# An antibody Fv against an AsnC/Lrp ligand-binding domain

The surface this antibody covers joins a helix to the edge of a β-sheet and neighboring loops. It offers hydrophobic patches, exposed backbone and side chains of either charge, and belongs to a Raineyella protein annotated as a transcription regulator with an AsnC/Lrp ligand-binding domain.

Target sequence: MVGTAEAGATQVAAAQVEAYVLVQTEVGRSEEVTAAIRSIAGVVHADGVTGPYDVIVRAHATDMMALGRLIRAVQEVDGIARTVTCPVMAE

Starting Fv: VH: QVQLVQSGAEVKKPGASVKVSCKAFGYTFTYYDIHWVRQAPGQGLEWVGWIRISKGKKNYAQKFQGRVTMTRDTSISTAYMELSRLRSDDTAVYYCARYDNLFNSSDIWGQGTMVTVSS VL: DIQMTQSPSSVSASVGDRVTIACRASESVMFLLNWYQQRPGKAPQLLIYAASNLHSGVPSRFSGSGSGTDFTLTINSLQPEDFATYYCQQDFLTSFTFGGGTKLEIK

Co-folded model of the target and the binder:
Amino acid sequence: MVGTAEAGATQVAAAQVEAYVLVQTEVGRSEEVTAAIRSIAGVVHADGVTGPYDVIVRAHATDMMALGRLIRAVQEVDGIARTVTCPVMAE
Amino acid sequence: QVQLVQSGAEVKKPGASVKVSCKAFGYTFTYYDIHWVRQAPGQGLEWVGWIRISKGKKNYAQKFQGRVTMTRDTSISTAYMELSRLRSDDTAVYYCARYDNLFNSSDIWGQGTMVTVSS
Amino acid sequence: DIQMTQSPSSVSASVGDRVTIACRASESVMFLLNWYQQRPGKAPQLLIYAASNLHSGVPSRFSGSGSGTDFTLTINSLQPEDFATYYCQQDFLTSFTFGGGTKLEIK
Repeated sequence: MVGTAEAGATQVAAAQVEAYVLVQTEVGRSEEVTAAIRSIAGVVHADGVTGPYDVIVRAHATDMMALGRLIRAVQEVDGIARTVTCPVMAE
Repeated sequence: QVQLVQSGAEVKKPGASVKVSCKAFGYTFTYYDIHWVRQAPGQGLEWVGWIRISKGKKNYAQKFQGRVTMTRDTSISTAYMELSRLRSDDTAVYYCARYDNLFNSSDIWGQGTMVTVSS
Repeated sequence: DIQMTQSPSSVSASVGDRVTIACRASESVMFLLNWYQQRPGKAPQLLIYAASNLHSGVPSRFSGSGSGTDFTLTINSLQPEDFATYYCQQDFLTSFTFGGGTKLEIK
């Protein structure tokens, strides 16, 4: 279905760095923030969740500098209070 | 060299205001937050608040709501903290620190600005 | 606000000793706990972020562990430059509270 447009972000070139990003939103804005985050290049998926954070993002980037740019892009989304970056550890 | 350089020491009377500056060197100022942290003589560290340099979003510790204002001027890579209605227990060294949201920590600190409030 | 309690408030030790410093949060902060070192008369410096990750340039004799509410900083084989005050700081949610500090003094 058309919802696979967000799966299109997963077709970006294989990343050397992956991370989860935990997102806290302003009150009542988690749905709109989740949707906005899904459109950012490098975001594999983003889900609204319960708990102390409101959105969990899986992202990939070619290197740490690119991950930094992705984090800044996420932070520019209106309605975000805070992000926490959790790089995926290499095995 | 990456560094934060703060304005000089200030002596103020109770009821006055103080504005401390924090100038950034050697990095892209708009990519980071600036946190302000104070330390009363002989005491521990106390978080005052942060400002996101890119769009100016702010978050203040509840204790300082209504008395603190954090601003920045991106054209000169400088952050500011203004504290009003000063009391003697506001006497402290005030630090600015660069907060890196990629690593969720304050990795570069200014040298500190002593603010003394006395009658 | 999440309260951060450090213990001990001070400790005396000799060069070469191993020292552990504890930090306890009043509620879970997950792994979002940083450690800072402050030498007398100086600004704090980052040692450890996210409970256990050494900041660039920090000697390997420093290590951090823990999650949830209970965290430790360990210094193996103390050096003269390690005599300082150590602060934990929770970096959970939007408040950023520090522990009261642990002063490490030469015996």

All structures and outcomes here are computed predictions, untested by experiment. Numbering is sequential along each chain, and binder residues are always labeled heavy or light; the others are the target's.

Initially, CDR-H3 lies between helical Met64 and the strand around Thr85, CDR-H1 meets Arg72, CDR-H2 faces Glu76, and CDR-L3 covers Pro52, Tyr53 and Arg82. Each variant is built on and compared with the reference, the best design so far.

## Heavy F103Y

Provided heavy F103Y is present, the binder's hold on the target is predicted to tighten. Either ring rests against Met64, whose flexible, sulfur-containing side chain suits aromatic partners. The added hydroxyl has no evident partner, so the contacts leave the gain unexplained. This variant becomes the reference.

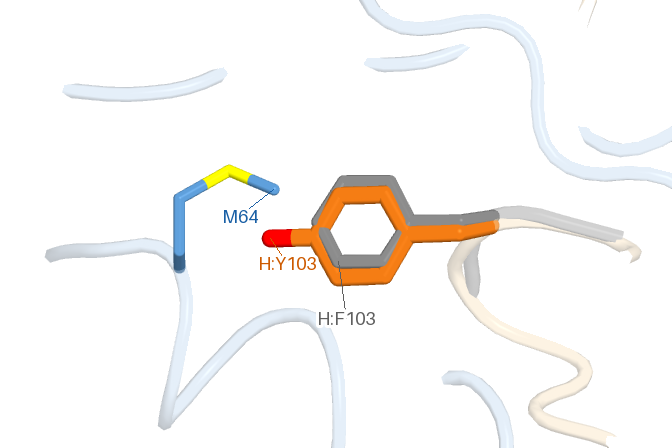
Heavy F103Y beside Met64, with the old side chain gray, the new one orange and target residues blue. The close-ups each come from a single predicted structure, whose polar contacts are dashed; the text counts only contacts that most of the models share.

## Heavy Y31L + R52M + K57F, light L93Q

Should these substitutions be made, predicted recognition deteriorates. Heavy Phe57 trades a salt bridge with Glu26 for packing on Ala81, and heavy Met52 only grazes Ala81. Heavy Leu31 still meets Arg72, while light Gln93 gains a backbone hydrogen bond to Arg82. Nearby, Glu76 loses its bonds to heavy Ser54 and heavy Lys55, suggesting a disturbed polar network. The reference stands.

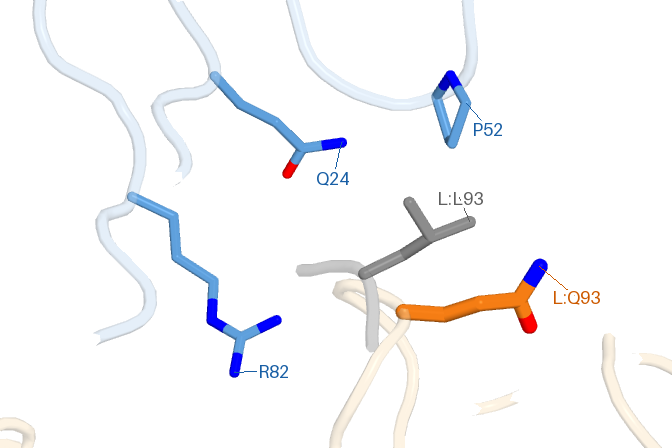
Light L93Q with Gln24, Pro52 and Arg82.

## Light F92Y + F96L

If you make light F92Y + F96L, predicted binding goes up. Light Tyr92 keeps the packing on Pro52 and Tyr53 and the backbone hydrogen bond to Tyr53, while the smaller light Leu96 largely withdraws from Arg82. These contacts do not account for the improvement. Both substitutions are carried forward.

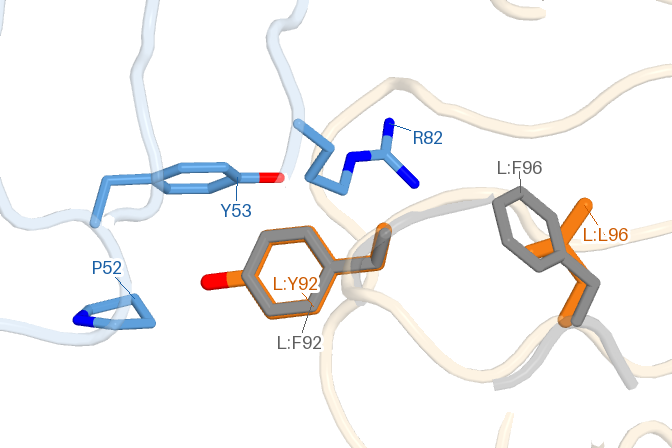
Light F92Y + F96L with Pro52, Tyr53 and Arg82.

## Heavy Y31P, light D91N

With this pair present, the modelled hold loosens greatly. The Fv cannot be placed reliably, so the fate of heavy Tyr31's packing on Arg72 and light Asp91's bonds to Arg82 cannot be traced. Proline may distort CDR-H1, and asparagine removes a charge, but their effects are not separated. Neither is kept.

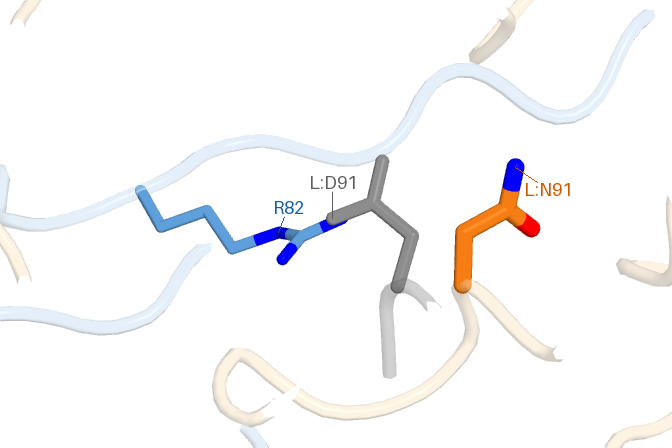
Light D91N beside Arg82.

## Heavy Y31H + K57L, light T94D

Should these substitutions be made, recognition is expected to improve. Heavy His31 preserves the packing on Arg72. Heavy Leu57 gives up the Glu26 salt bridge to lie against Ala81, a natural partner for a nonpolar side chain. Light Asp94 only brushes Arg82, where threonine packed. Elsewhere, heavy Leu102 gains a backbone hydrogen bond to Thr85, and heavy Lys55 loses its salt bridge with Glu76. The set shares the credit and enters the reference.

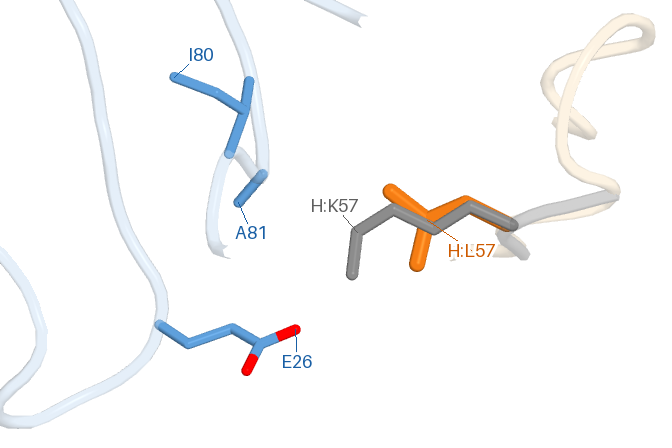
Heavy K57L with Glu26, Ile80 and Ala81.

## Light D91T

If you make light D91T, predicted binding stays about level. Threonine loses the salt bridge with Arg82 but retains the backbone hydrogen bond, and light Asp94 now packs against that arginine. The charge at light position 91 therefore appears dispensable. The reference is unchanged.

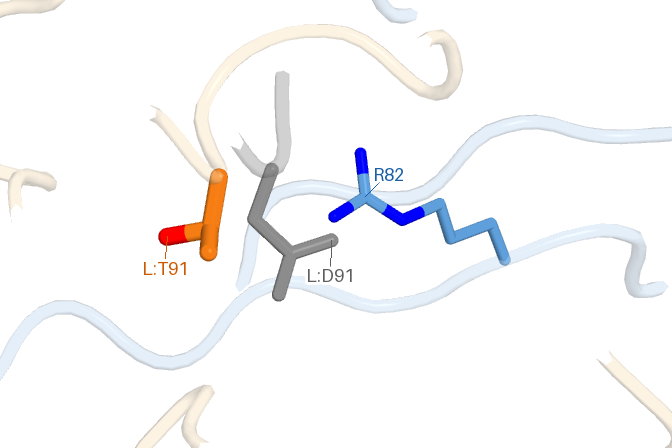
Light D91T beside Arg82.

## Heavy N101D + N104D, light D91T

Provided these substitutions come together, the hold is predicted to remain much the same. Heavy Asp101 still bonds to Gln75 and Thr85. Heavy Asp104 keeps the hydrogen bond to the Thr85 backbone but loses that to Thr83, as expected of a side chain that accepts hydrogen bonds but cannot donate them. Light Thr91 again keeps only its backbone bond to Arg82. Preserving the asparagines' shape may suffice, but the variant is not adopted.

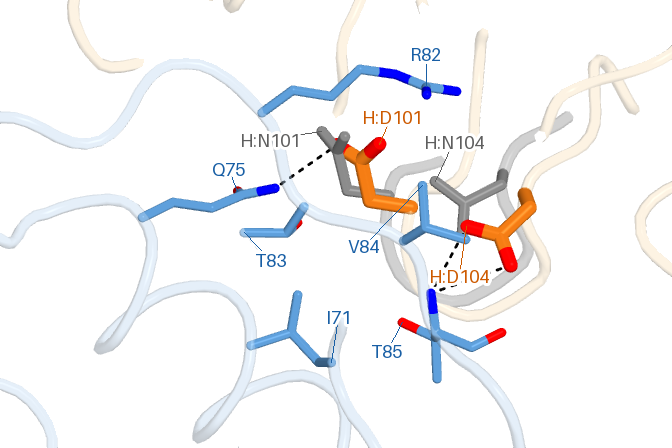
Heavy N101D + N104D with Ile71, Gln75 and the stretch from Arg82 to Thr85.

## Heavy N101H

Should heavy N101H be made, computed recognition deteriorates. Histidine reproduces asparagine's contacts with Gln75 and Thr85, yet heavy Leu102 loses its backbone bond to Thr85 and heavy Lys55 its salt bridge with Asp78. Those losses also occur in the preceding neutral variants, so they are an insufficient explanation; the ring may simply fit less comfortably. Asparagine stays.

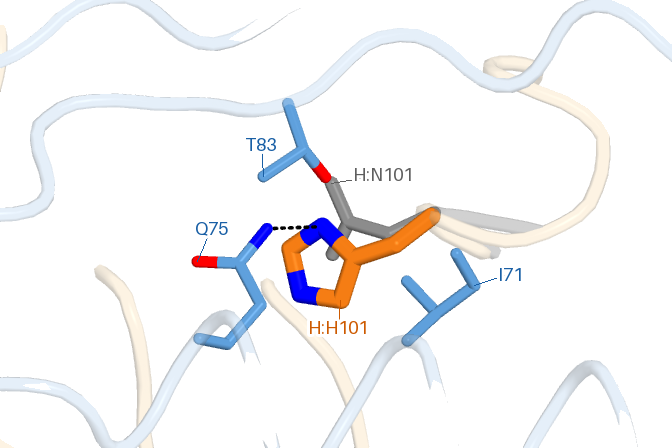
Heavy N101H with Ile71, Gln75 and Thr83.

## Heavy Y103F + N104R, light F31L

If you make these substitutions, predicted binding falls sharply, and no dependable arrangement of the complex emerges. In the reference, heavy Asn104 bonds to the backbone of Thr83 and Thr85, a close approach that a long arginine probably cannot reproduce. The side chains against Met64 and Cys86 change too, so the cause remains uncertain. The variant is discarded.

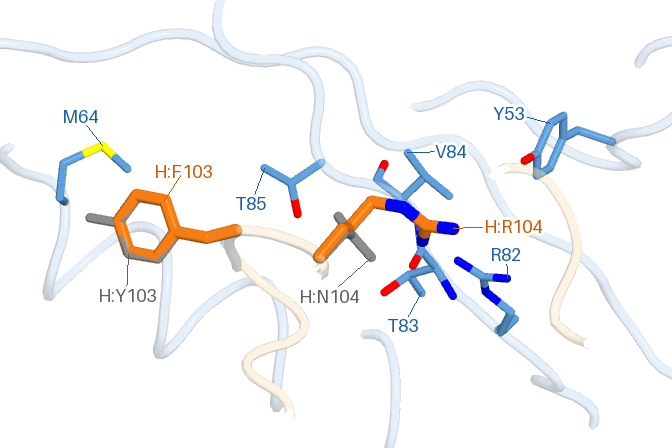
Heavy N104R + Y103F laid onto the earlier design's pose, with Tyr53, Met64 and Arg82 through Thr85.

## Heavy L57R, light F31L + L32V

With this set present, the predicted hold loosens greatly. Heavy Arg57 stays against Ala81, adding a hydrogen bond to its backbone and a salt bridge with Glu26. However, light Leu31 loses phenylalanine's contact with Cys86, although light Val32 still reaches Val84. CDR-H3 also sheds bonds to Thr83 and Thr85. Smaller CDR-L1 side chains may support the interface poorly, outweighing the new polar contacts. The reference is retained.

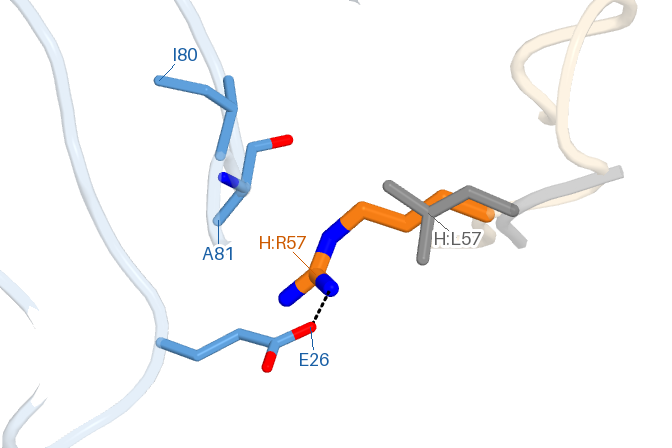
Heavy L57R with Glu26, Ile80 and Ala81.

## Heavy K55R + N101G, light L93S + D94S

Should these substitutions be made, modelled recognition deteriorates severely. Heavy Arg55 maintains the Asp78 salt bridge, and light Ser94 remains marginal. Heavy Gly101 has no side chain to offer Gln75, while light Ser93 loses leucine's packing on Pro52 and backbone bond to Arg82. Lost packing and a more flexible CDR-H3 are plausible causes. Nothing is carried forward.

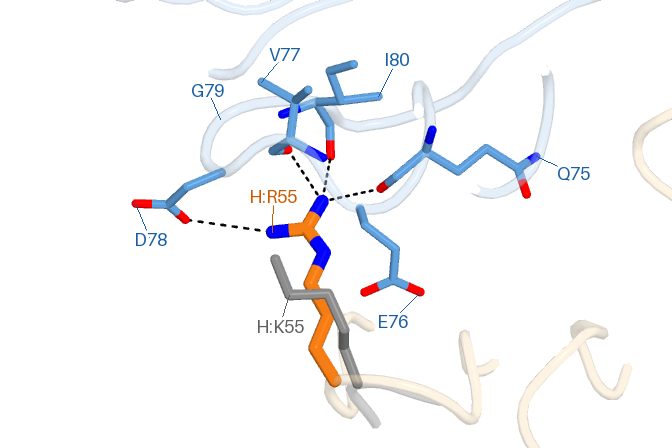
Heavy K55R beside the stretch from Gln75 to Ile80.

## Heavy S54R + K58T, light D91V + S95P

If you make these substitutions, predicted binding rises. Heavy Arg54 replaces serine's hydrogen bond to Glu76 with packing and a salt bridge. Light Val91 keeps the backbone bond to Arg82, whose salt bridge passes to light Asp94, while heavy Asn101 releases Gln75. Heavy Thr58 and light Pro95, like their predecessors, make no persistent contact, though proline may stiffen CDR-L3. The individual contributions are unresolved, and the whole set joins the reference.

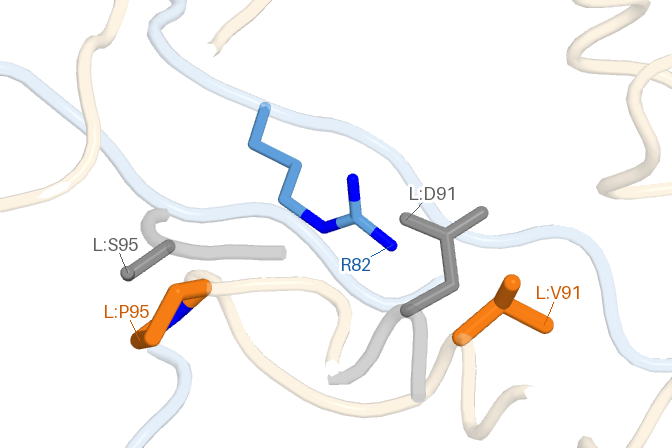
Light D91V + S95P near Arg82.

## Heavy R52V + K55Y + N104H, light F31V

Provided these substitutions are present, the hold is expected to weaken drastically, and the binding geometry becomes uncertain. In the reference, heavy Arg52, heavy Lys55 and heavy Asn104 bond to the backbone at Ala81, Glu76 and Thr85, respectively. Such bonds demand particular lengths and angles, which the replacements probably miss. Light Phe31 has no stable contact by this stage. The reference stands.

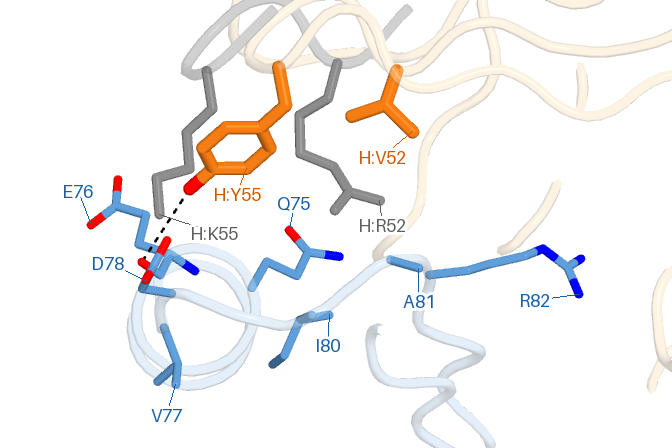
Heavy K55Y + R52V with Gln75, Glu76, Asp78, Ala81 and Arg82.

## Heavy R52F + Y103F, light Y92F

Should these phenylalanines be introduced, predicted recognition deteriorates sharply. Heavy Phe103 still meets Met64, and light Phe92 still engages Tyr53. Heavy Phe52 lies against Gln75 but cannot supply arginine's hydrogen bond to the Ala81 backbone, and heavy Leu57 leaves Ala81 as well. This makes heavy R52F the likeliest cause, although it is not isolated. The variant is set aside.

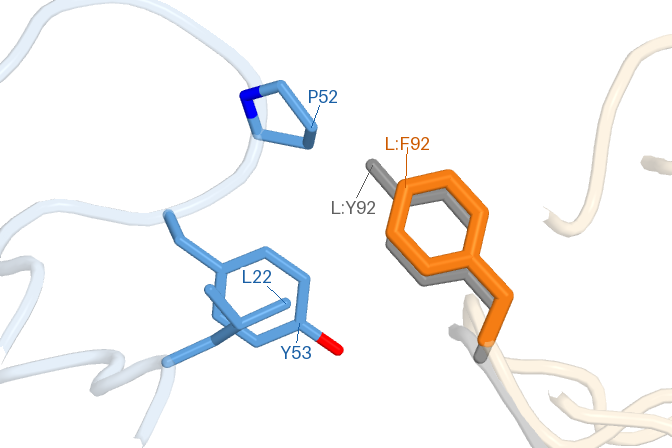
Light Y92F with Leu22, Pro52 and Tyr53.

## Heavy H31Y + Y103F, light Y92F + D94T

If you make these substitutions, computed binding stays roughly put. The exchanged rings preserve contact with Arg72, Met64 and Tyr53, while light Thr94 loses the Arg82 salt bridge. Both tyrosine hydroxyls seem expendable in this setting, which strengthens the suspicion of heavy R52F. The reference is unchanged.

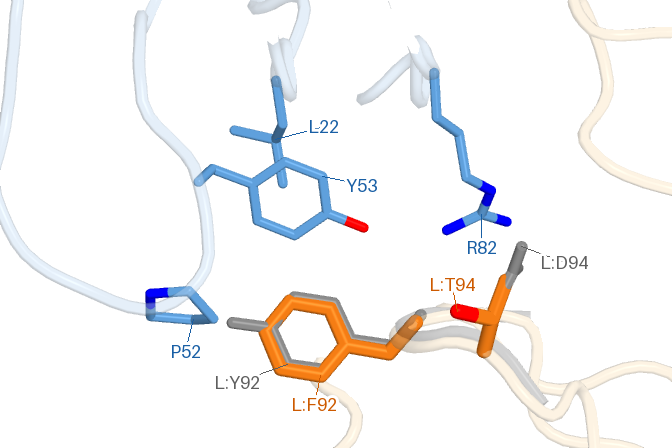
Light Y92F + D94T with Leu22, Pro52, Tyr53 and Arg82.

## Light D94T

With light D94T alone, the predicted hold is about as firm as before. The salt bridge disappears, but Arg82 gains packing from heavy Trp50 and a backbone hydrogen bond with light Tyr92, which may compensate. Aspartate is retained.

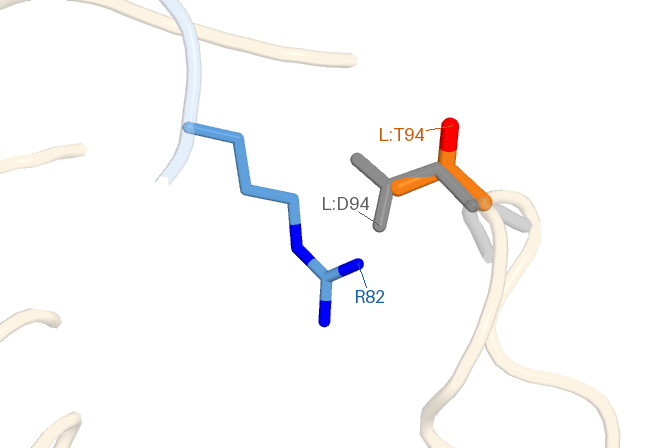
Light D94T beside Arg82.

## The resulting design

The best design carries heavy Y31H + S54R + K57L + K58T + F103Y and light D91V + F92Y + T94D + S95P + F96L. Its interface is modelled with confidence, and it is predicted to bind far better than the starting Fv.

Final Fv: VH: QVQLVQSGAEVKKPGASVKVSCKAFGYTFTHYDIHWVRQAPGQGLEWVGWIRIRKGLTNYAQKFQGRVTMTRDTSISTAYMELSRLRSDDTAVYYCARYDNLYNSSDIWGQGTMVTVSS VL: DIQMTQSPSSVSASVGDRVTIACRASESVMFLLNWYQQRPGKAPQLLIYAASNLHSGVPSRFSGSGSGTDFTLTINSLQPEDFATYYCQQVYLDPLTFGGGTKLEIK

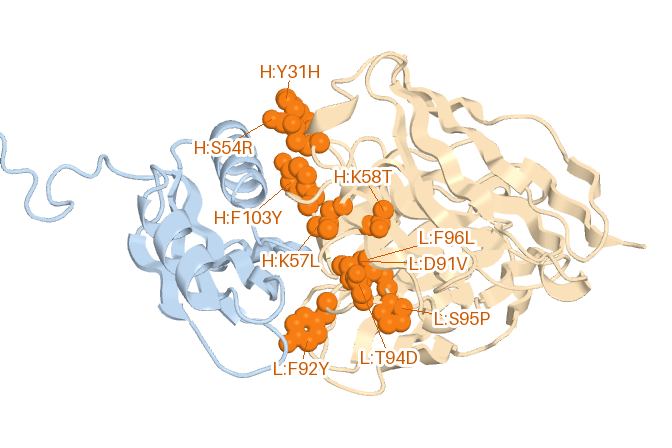
The final complex, with the target pale blue, the binder pale orange and side chains that differ from the start as orange spheres.

## What this target wants

Along the Thr83 to Thr85 strand, the predictions favor compact polar side chains at heavy positions 101 and 104: asparagine, with aspartate tolerated. On the helix, they favor heavy Leu102 and an aromatic at heavy 103, preferably tyrosine, against Met64, with histidine or tyrosine at heavy 31 against Arg72.

In CDR-H2, the favored combination has heavy Arg52 and heavy Lys55 bonding to target backbone, heavy Arg54 pairing with Glu76, and heavy Leu57 covering Ala81. Light Leu32 covers Val84, while an aromatic at light 92 and light Leu93 cover Pro52 and Tyr53. Arg82 keeps its backbone bond with light position 91 across several side chains, and a salt bridge to it appears optional.

The predictions disfavor histidine at heavy 101. They also disfavor combinations that put glycine there, enlarge heavy 104, replace heavy Arg52, put proline at heavy 31, or shrink light Phe31, light Leu32 or light Leu93, though none of these is tested alone. Overall, they reward preserved packing and backbone hydrogen bonds more consistently than added charge pairs.